# Editing an antibody against a bacterial DUF3247 protein

The target is a bacterial DUF3247 domain-containing protein: MDNVTAYAALVREMDALRQAPAQALLARVDGPAQVCVLERDDGPLELEIHVRWHDAGRTALRLEGHARGGSTWSHEHLQETLVLPLKDLK

The starting antibody Fv, numbered sequentially along each chain: VH: EVQLVESGGGLVQPGGSLRLSCAASGFTFSDYDMNWVRQAPGKGLEWVSWIFDNGILAYYADSVKGRFTISRDNAKNSLSLQMNSLRDEDTAVYYCARDSLLDGSQYMDVWGQGTTVTVSS VL: DIQMTQSPSSVSASVGDRVTITCRASQGIERNLAWYQQKPGKAPKFLIYAASNLHSGVPSRFSGSGSGTDFTLTISSLQPEDFATYYCLQSNQLPETFGGGTKVEIK

The two are predicted to dock like this:
Amino acid sequence: MDNVTAYAALVREMDALRQAPAQALLARVDGPAQVCVLERDDGPLELEIHVRWHDAGRTALRLEGHARGGSTWSHEHLQETLVLPLKDLK
Amino acid sequence: EVQLVESGGGLVQPGGSLRLSCAASGFTFSDYDMNWVRQAPGKGLEWVSWIFDNGILAYYADSVKGRFTISRDNAKNSLSLQMNSLRDEDTAVYYCARDSLLDGSQYMDVWGQGTTVTVSS
Amino acid sequence: DIQMTQSPSSVSASVGDRVTITCRASQGIERNLAWYQQKPGKAPKFLIYAASNLHSGVPSRFSGSGSGTDFTLTISSLQPEDFATYYCLQSNQLPETFGGGTKVEIK
Repeated sequence: MDNVTAYAALVREMDALRQAPAQALLARVDGPAQVCVLERDDGPLELEIHVRWHDAGRTALRLEGHARGGSTWSHEHLQETLVLPLKDLK
Repeated sequence: EVQLVESGGGLVQPGGSLRLSCAASGFTFSDYDMNWVRQAPGKGLEWVSWIFDNGILAYYADSVKGRFTISRDNAKNSLSLQMNSLRDEDTAVYYCARDSLLDGSQYMDVWGQGTTVTVSS
Repeated sequence: DIQMTQSPSSVSASVGDRVTITCRASQGIERNLAWYQQKPGKAPKFLIYAASNLHSGVPSRFSGSGSGTDFTLTISSLQPEDFATYYCLQSNQLPETFGGGTKVEIK
């Protein structure tokens, strides 16, 4: 798996989710992850995005992104985090 | 000095509607998240709903989702709970409560004295 | 959802006794737990936050401890004004959930 391409896909999907309405993001908190599978020549790239509270004070949400895939001989795992202050949501 | 006062409780038939209000004074209302908590006669406390300090986000207990709506008017220092499709099990004393951010978490530190809702045929 | 199991459901004690109330969470809540006191016909009174921190004005005979799933409220020397029902509340996640309450009766 090309890590640059896989990372870019992960960030793009996380950014798209970040633009969802605030109440839709809240409904996903601690619920099922958003899963997106991209088909590629060397196998599927699985993108998994969780929405969680960033802090117990409920001042921000956190998107936790994971990209998993690769060849039949290896398992690669990329991670990214995006913090969304509640005051910035729409 | 810091005070919350609920109003709007009363007797209502099943399927009916009622709107509760909570008047806040003695603090900057718009700086605080707010909650509704209820207590059925002879029973324990049940958390009902939460609203973020600017009103953009709200969360509900499963028992009331789709029937109750929490809202706030920060210009009037008021919190509201619109209750629709009322059921016998909604009979309770309803409290409004202020969250305070303490040690990195929210805690209901100020409570009103409650308003009574009775849902009866 | 996190269930909070509180025990005992009631306790009878004499003035001066040490009273211990426990609260157990169905999953880890770190220290995101509060204790409340409620007297009949009154709103709950905020006692303890973050498992062990006394709220302003709360007598020092009250103390809290615990983290994770197991929490304890202790009244070191029960006074007549401590006759009440006590509730724990987890604020680790929404929905917030109360324990079932512990009624403290003075013999």

Every structure and binding change described here comes from computation, and none has been measured.

## 1. VL L94W

VL L94 rests against target R58. Does tryptophan do better there?

Predicted affinity falls steeply, and the variant finds no reliable position on the target. The large ring may crowd the arginine.

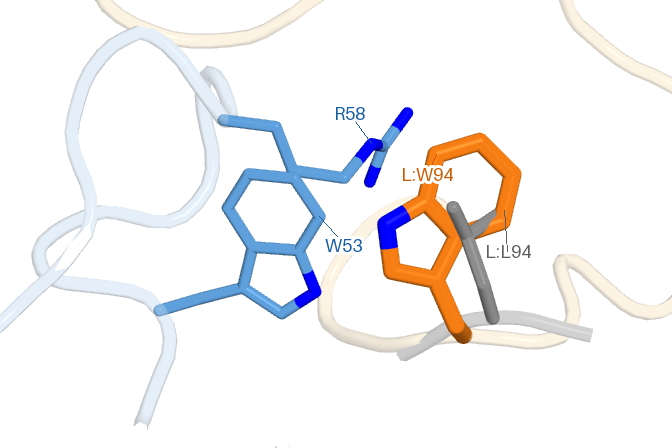
VL L94W beside target W53 and R58, with the old side chain gray, the new one orange and target residues blue. Here and below, any dashes link polar atoms that lie close in one sampled model; the text goes by what most predictions agree on, which may be fewer bonds.

## 2. VH I56N + VL N32H

VH I56 lies against target A22 and K90, while VL N32 grazes target A56. What happens when both change?

The variant ranks higher and becomes the running best. VL H32 packs against target A56, VH N56 makes only light contacts, and VH Y59 gains a hydrogen bond to target D30. Either edit could be responsible.

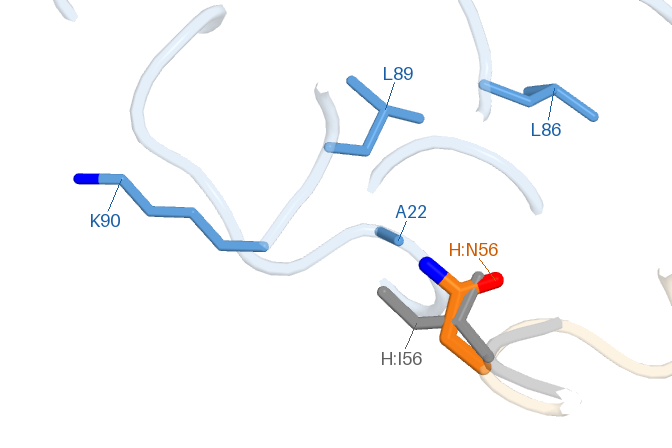
VH I56N among target A22, L86, L89 and K90.

## 3. VL E96Y

VL E96 forms a salt bridge with target R58. Can tyrosine take its place?

The variant comes out far behind in the prediction, with no dependable binding arrangement. Losing the negative charge opposite the arginine is a likely cause.

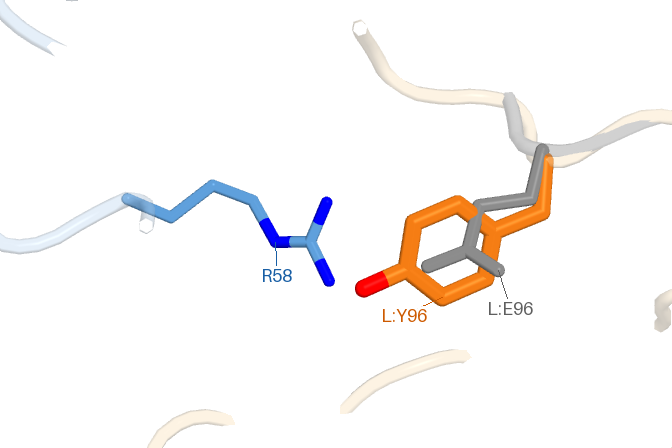
VL E96Y near target R58, overlaid on the earlier design's pose.

## 4. VH F52N

The ring of VH F52 sits against target L86 and K87. How does a small amide fare?

Predicted affinity falls. VH N52 only brushes target L86, although VH N56 settles against target A22. Asparagine probably offers too little nonpolar surface.

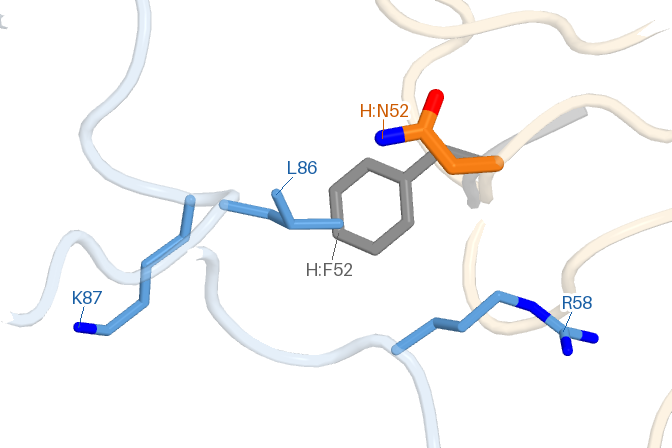
VH F52N with target R58, L86 and K87.

## 5. VL H32V

VL H32 contacts A56 in a target loop. Does valine suit that nonpolar neighbour?

It ranks far lower. Valine hardly reaches the alanine, and VH W50, Y59 and L101 lose contacts, although the VL S91 backbone gains a hydrogen bond to target R58. The short, branched side chain may let the interface shift.

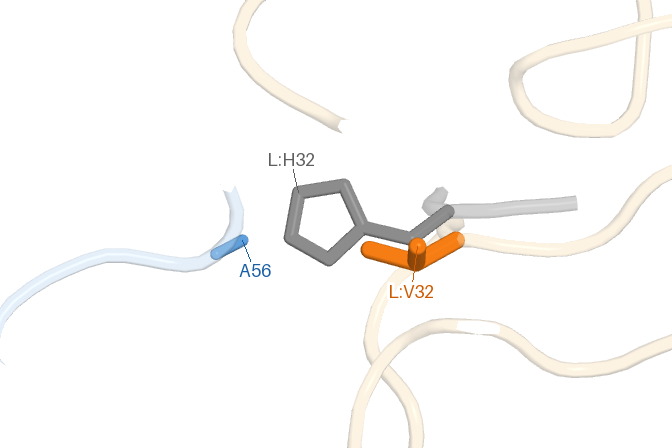
VL H32V next to target A56.

## 6. VH D53E

VH D53 makes a salt bridge with target K87. What does a longer acid do?

Predicted affinity rises, and the edit joins the running best. Yet the salt bridge is gone, with VH E53 only skimming the lysine. The contacts do not explain the gain.

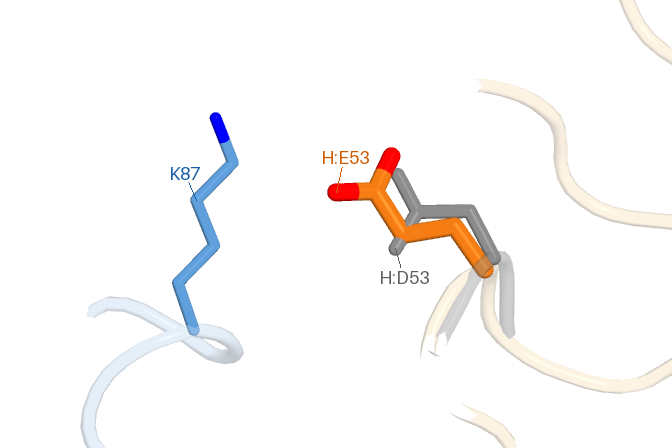
VH D53E beside target K87.

## 7. VH L57A

VH L57 packs against the target's helical residues A22, Q23, L26 and L86. What follows from trimming it to alanine?

The variant comes out ahead in the prediction and is carried forward. Alanine only grazes target A22, Q23 and L26, while VH L101 and S105 lose packing. Relief of crowding is possible, but the contacts give no clear reason.

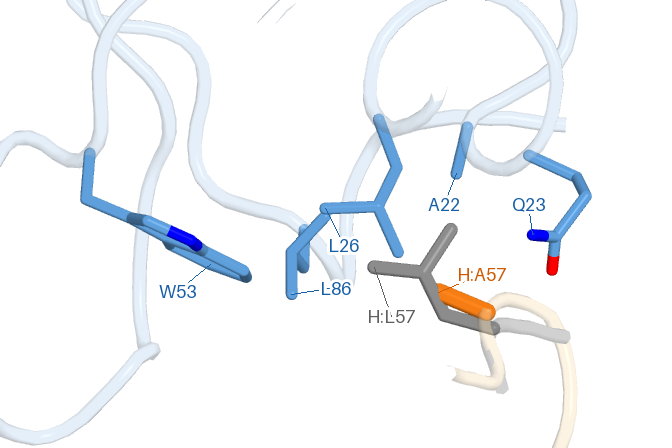
VH L57A among target A22, Q23, L26, W53 and L86.

## 8. VL E96W

VL E96 still pairs with target R58. Can tryptophan, whose ring often stacks on arginine, serve instead?

Predicted affinity drops sharply, and no convincing complex emerges. As with tyrosine, lost charge and added bulk are plausible causes.

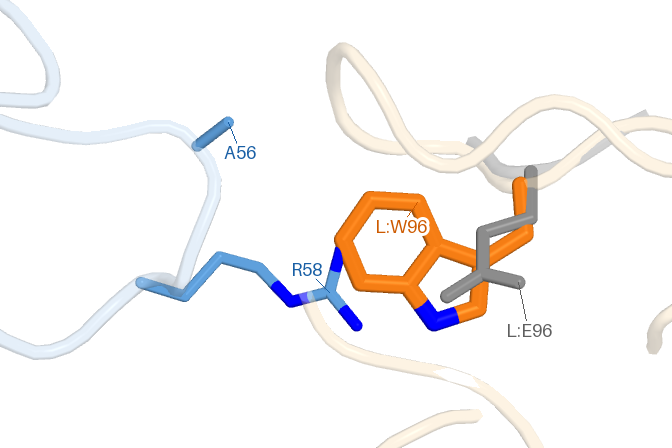
VL E96W near target A56 and R58, overlaid on the earlier design's pose.

## 9. VH S105T + VL L94Y

VH S105 lightly touches target A56 and G57, and VL L94 leans on target R58. How do threonine and tyrosine compare?

Together they rank far lower. VH T105 hydrogen-bonds to the target A56 backbone, and VL Y94 packs against target W53 and R58, hydrogen-bonding to the latter. However, VH W50 leaves both residues and VH D99 loses its salt bridge to target R58, which probably outweighs the gains.

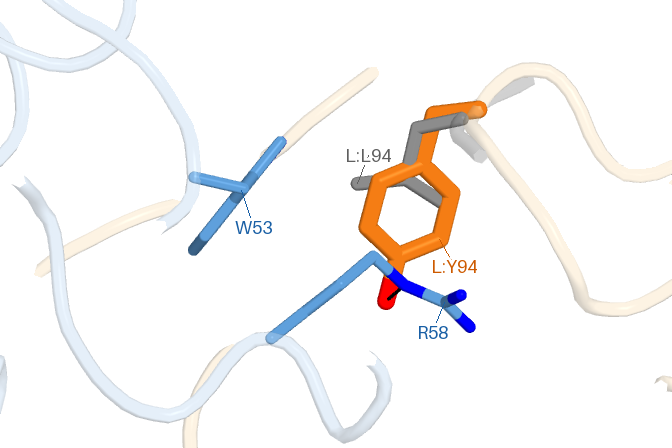
VL L94Y with target W53 and R58.

## 10. VH F52E

VH F52 covers target L86 and K87. What about an acid beside that lysine?

The prediction puts this variant far behind, without a trustworthy placement. Taken with the asparagine result, this suggests that the site favors nonpolar packing.

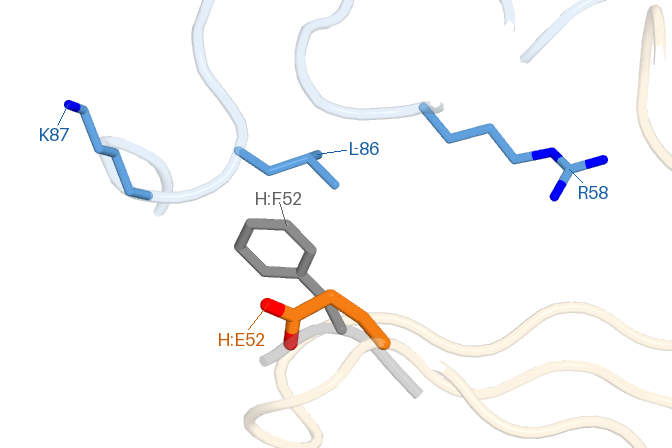
VH F52E near target R58, L86 and K87.

## 11. VL L94H

VL L94 flanks target R58. Does histidine's compact ring fit here?

Predicted affinity falls. The histidine and the backbones of VL S91 and N92 hydrogen-bond to the arginine, but VH W50, D99 and Q106 lose their hold on it. It seems to be drawn toward VL at the expense of better partners.

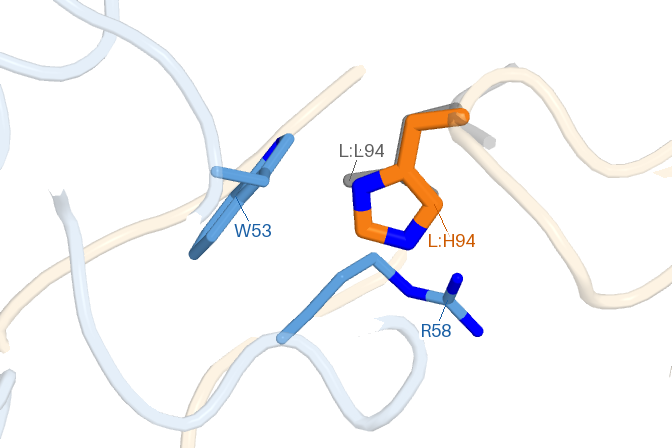
VL L94H beside target W53 and R58.

## 12. VH N56W

In the running best, VH N56 now touches target A22 and hydrogen-bonds to the backbone of target L86 and L89. What does tryptophan bring?

The variant ranks much lower. The ring lies on target A22, Q23 and L26, and its backbone bonds to target A27. Asparagine's hydrogen bonds vanish and VH F52, A58 and Y59 lose earlier contacts, suggesting that the bulk repositions the loop.

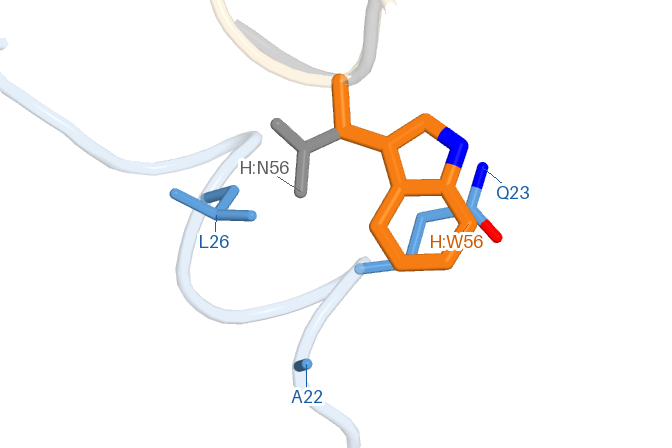
VH N56W with target A22, Q23 and L26, the old binder overlaid on the new pose.

## 13. VH W50K

VH W50 packs against target W53 and R58. Can lysine's long chain do the same?

Predicted affinity falls a long way, and the binding geometry becomes uncertain. Removing the aromatic surface and putting a positive charge near the arginine may both hurt.

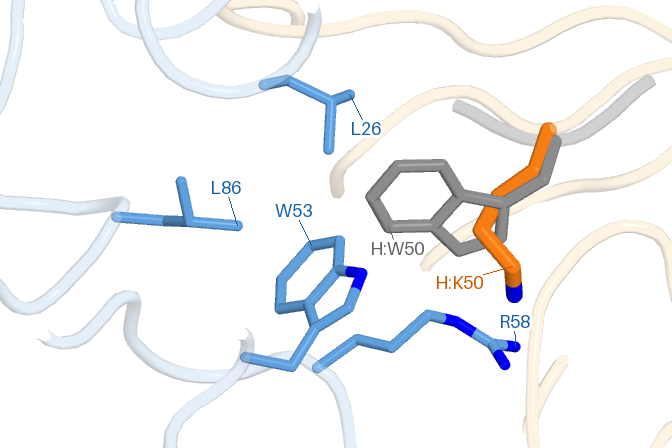
VH W50K among target L26, W53, R58 and L86, overlaid on the earlier design's pose.

## 14. VH N56I + VL Q93K

VH N56 bonds to the target backbone at L86 and L89, whereas VL Q93 has no lasting target contact. How does this pair fare?

It comes out behind in the prediction. VH I56 keeps target A22 but trades those bonds for one from its own backbone to target Q23. VL K93 makes no steady contact either, so the VH edit is the likelier cause.

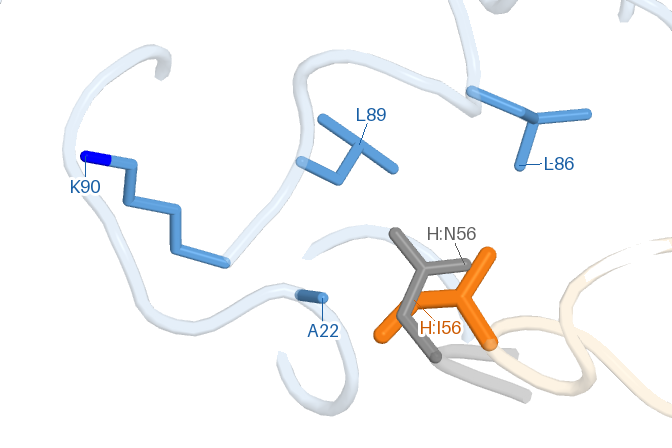
VH N56I with target A22, L86, L89 and K90.

## 15. VH N56I

What if only VH N56, with its bonds to the target backbone, is replaced?

This variant also ranks lower. Isoleucine packs against target A22 and L86, but VH A58 loses its bond to target Q23 and VH Y59 leaves target L26. The single edit shows that asparagine is preferred in this setting, probably for its hydrogen-bonding amide.

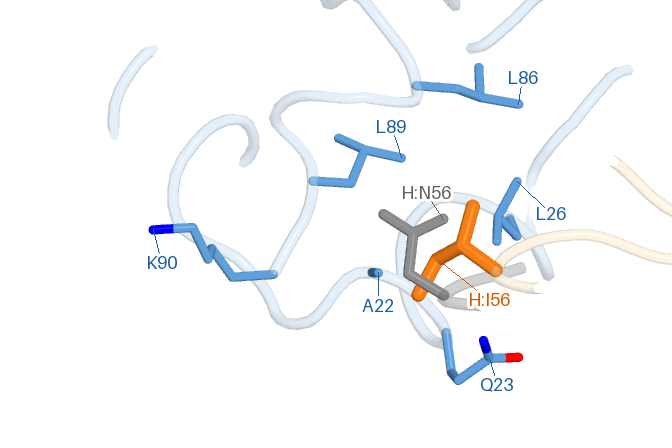
VH N56I among target A22, Q23, L26, L86, L89 and K90.

## 16. VH A58L + VL L94Q

The VH A58 backbone hydrogen-bonds to target Q23, and VL L94 meets target R58. What do leucine and glutamine change?

Predicted affinity falls. VH L58 keeps the bond and adds packing, and VL Q94 still meets the arginine. The cost may lie nearby, where VH W50 and Y59 lose their packing, but neither edit can be singled out.

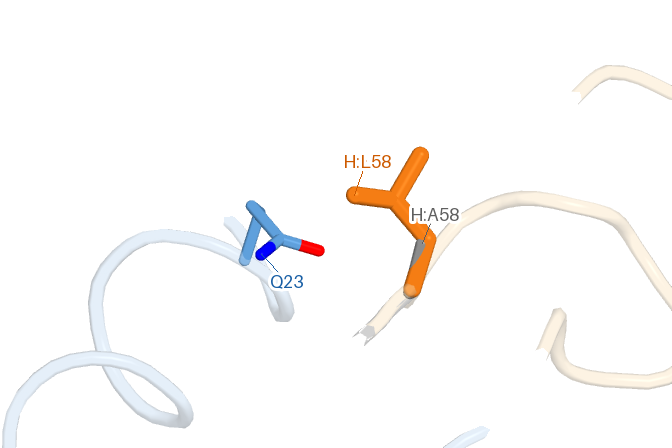
VH A58L beside target Q23.

## 17. VH Y59T + VH S105F

VH Y59 rests on target L26 and bonds to target D30, while VH S105 skims target A56 and G57. What comes of removing one ring and adding another?

The pair ranks lower. VH T59 keeps target L26 but loses the hydrogen bond. VH F105 packs against target A56, perhaps displacing VL H32, which loses that contact. VH W50 loses its packing too, and either edit could be the cause.

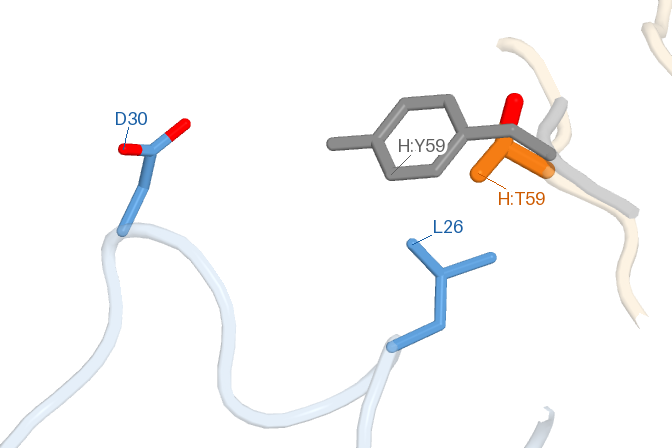
VH Y59T with target L26 and D30.

## What this target wants from a binder

The best design carries VH D53E + VH I56N + VH L57A + VL N32H and ranks far above the start in the prediction: VH: EVQLVESGGGLVQPGGSLRLSCAASGFTFSDYDMNWVRQAPGKGLEWVSWIFENGNAAYYADSVKGRFTISRDNAKNSLSLQMNSLRDEDTAVYYCARDSLLDGSQYMDVWGQGTTVTVSS VL: DIQMTQSPSSVSASVGDRVTITCRASQGIERHLAWYQQKPGKAPKFLIYAASNLHSGVPSRFSGSGSGTDFTLTISSLQPEDFATYYCLQSNQLPETFGGGTKVEIK

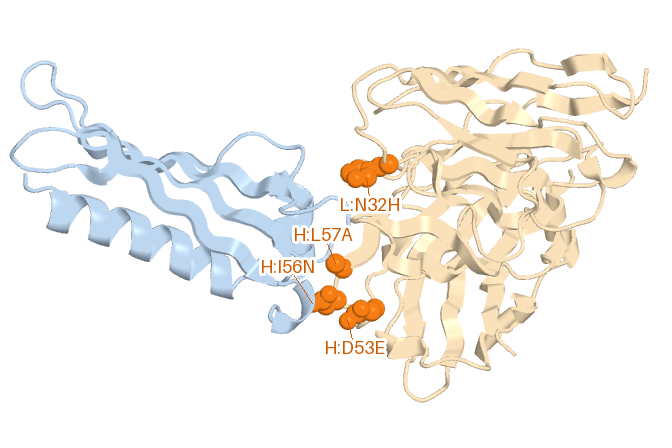
The final complex, with the target pale blue, the binder pale orange and side chains that differ from the start as orange spheres.

Its confidently predicted interface centres on target R58. The predictions favor acids at VH D99 and VL E96 to pair with this arginine, with aromatic VH W50, VH Q106 and VL L94 packed around it. Leucine leads every alternative tried at VL 94. Along the same target loop, VH G104 and Q106 bond to the G57 backbone, and the VL H32 ring meets A56.

Around the target's helices, the predictions favor a nonpolar ring at VH F52 and a small amide at VH N56. They also retain the VH A58 backbone bond and VH Y59, which spans target L26 and D30. Glutamate at VH 53 and alanine at VH 57 are preferred despite making less contact.

The changes to avoid, by these predictions, are aromatic rings at VL 94 or 96, charges at VH 50 or 52, bulky nonpolar residues at VH 56, and valine at VL 32. Added contacts do not pay in any variant that separates target R58 from its VH partners.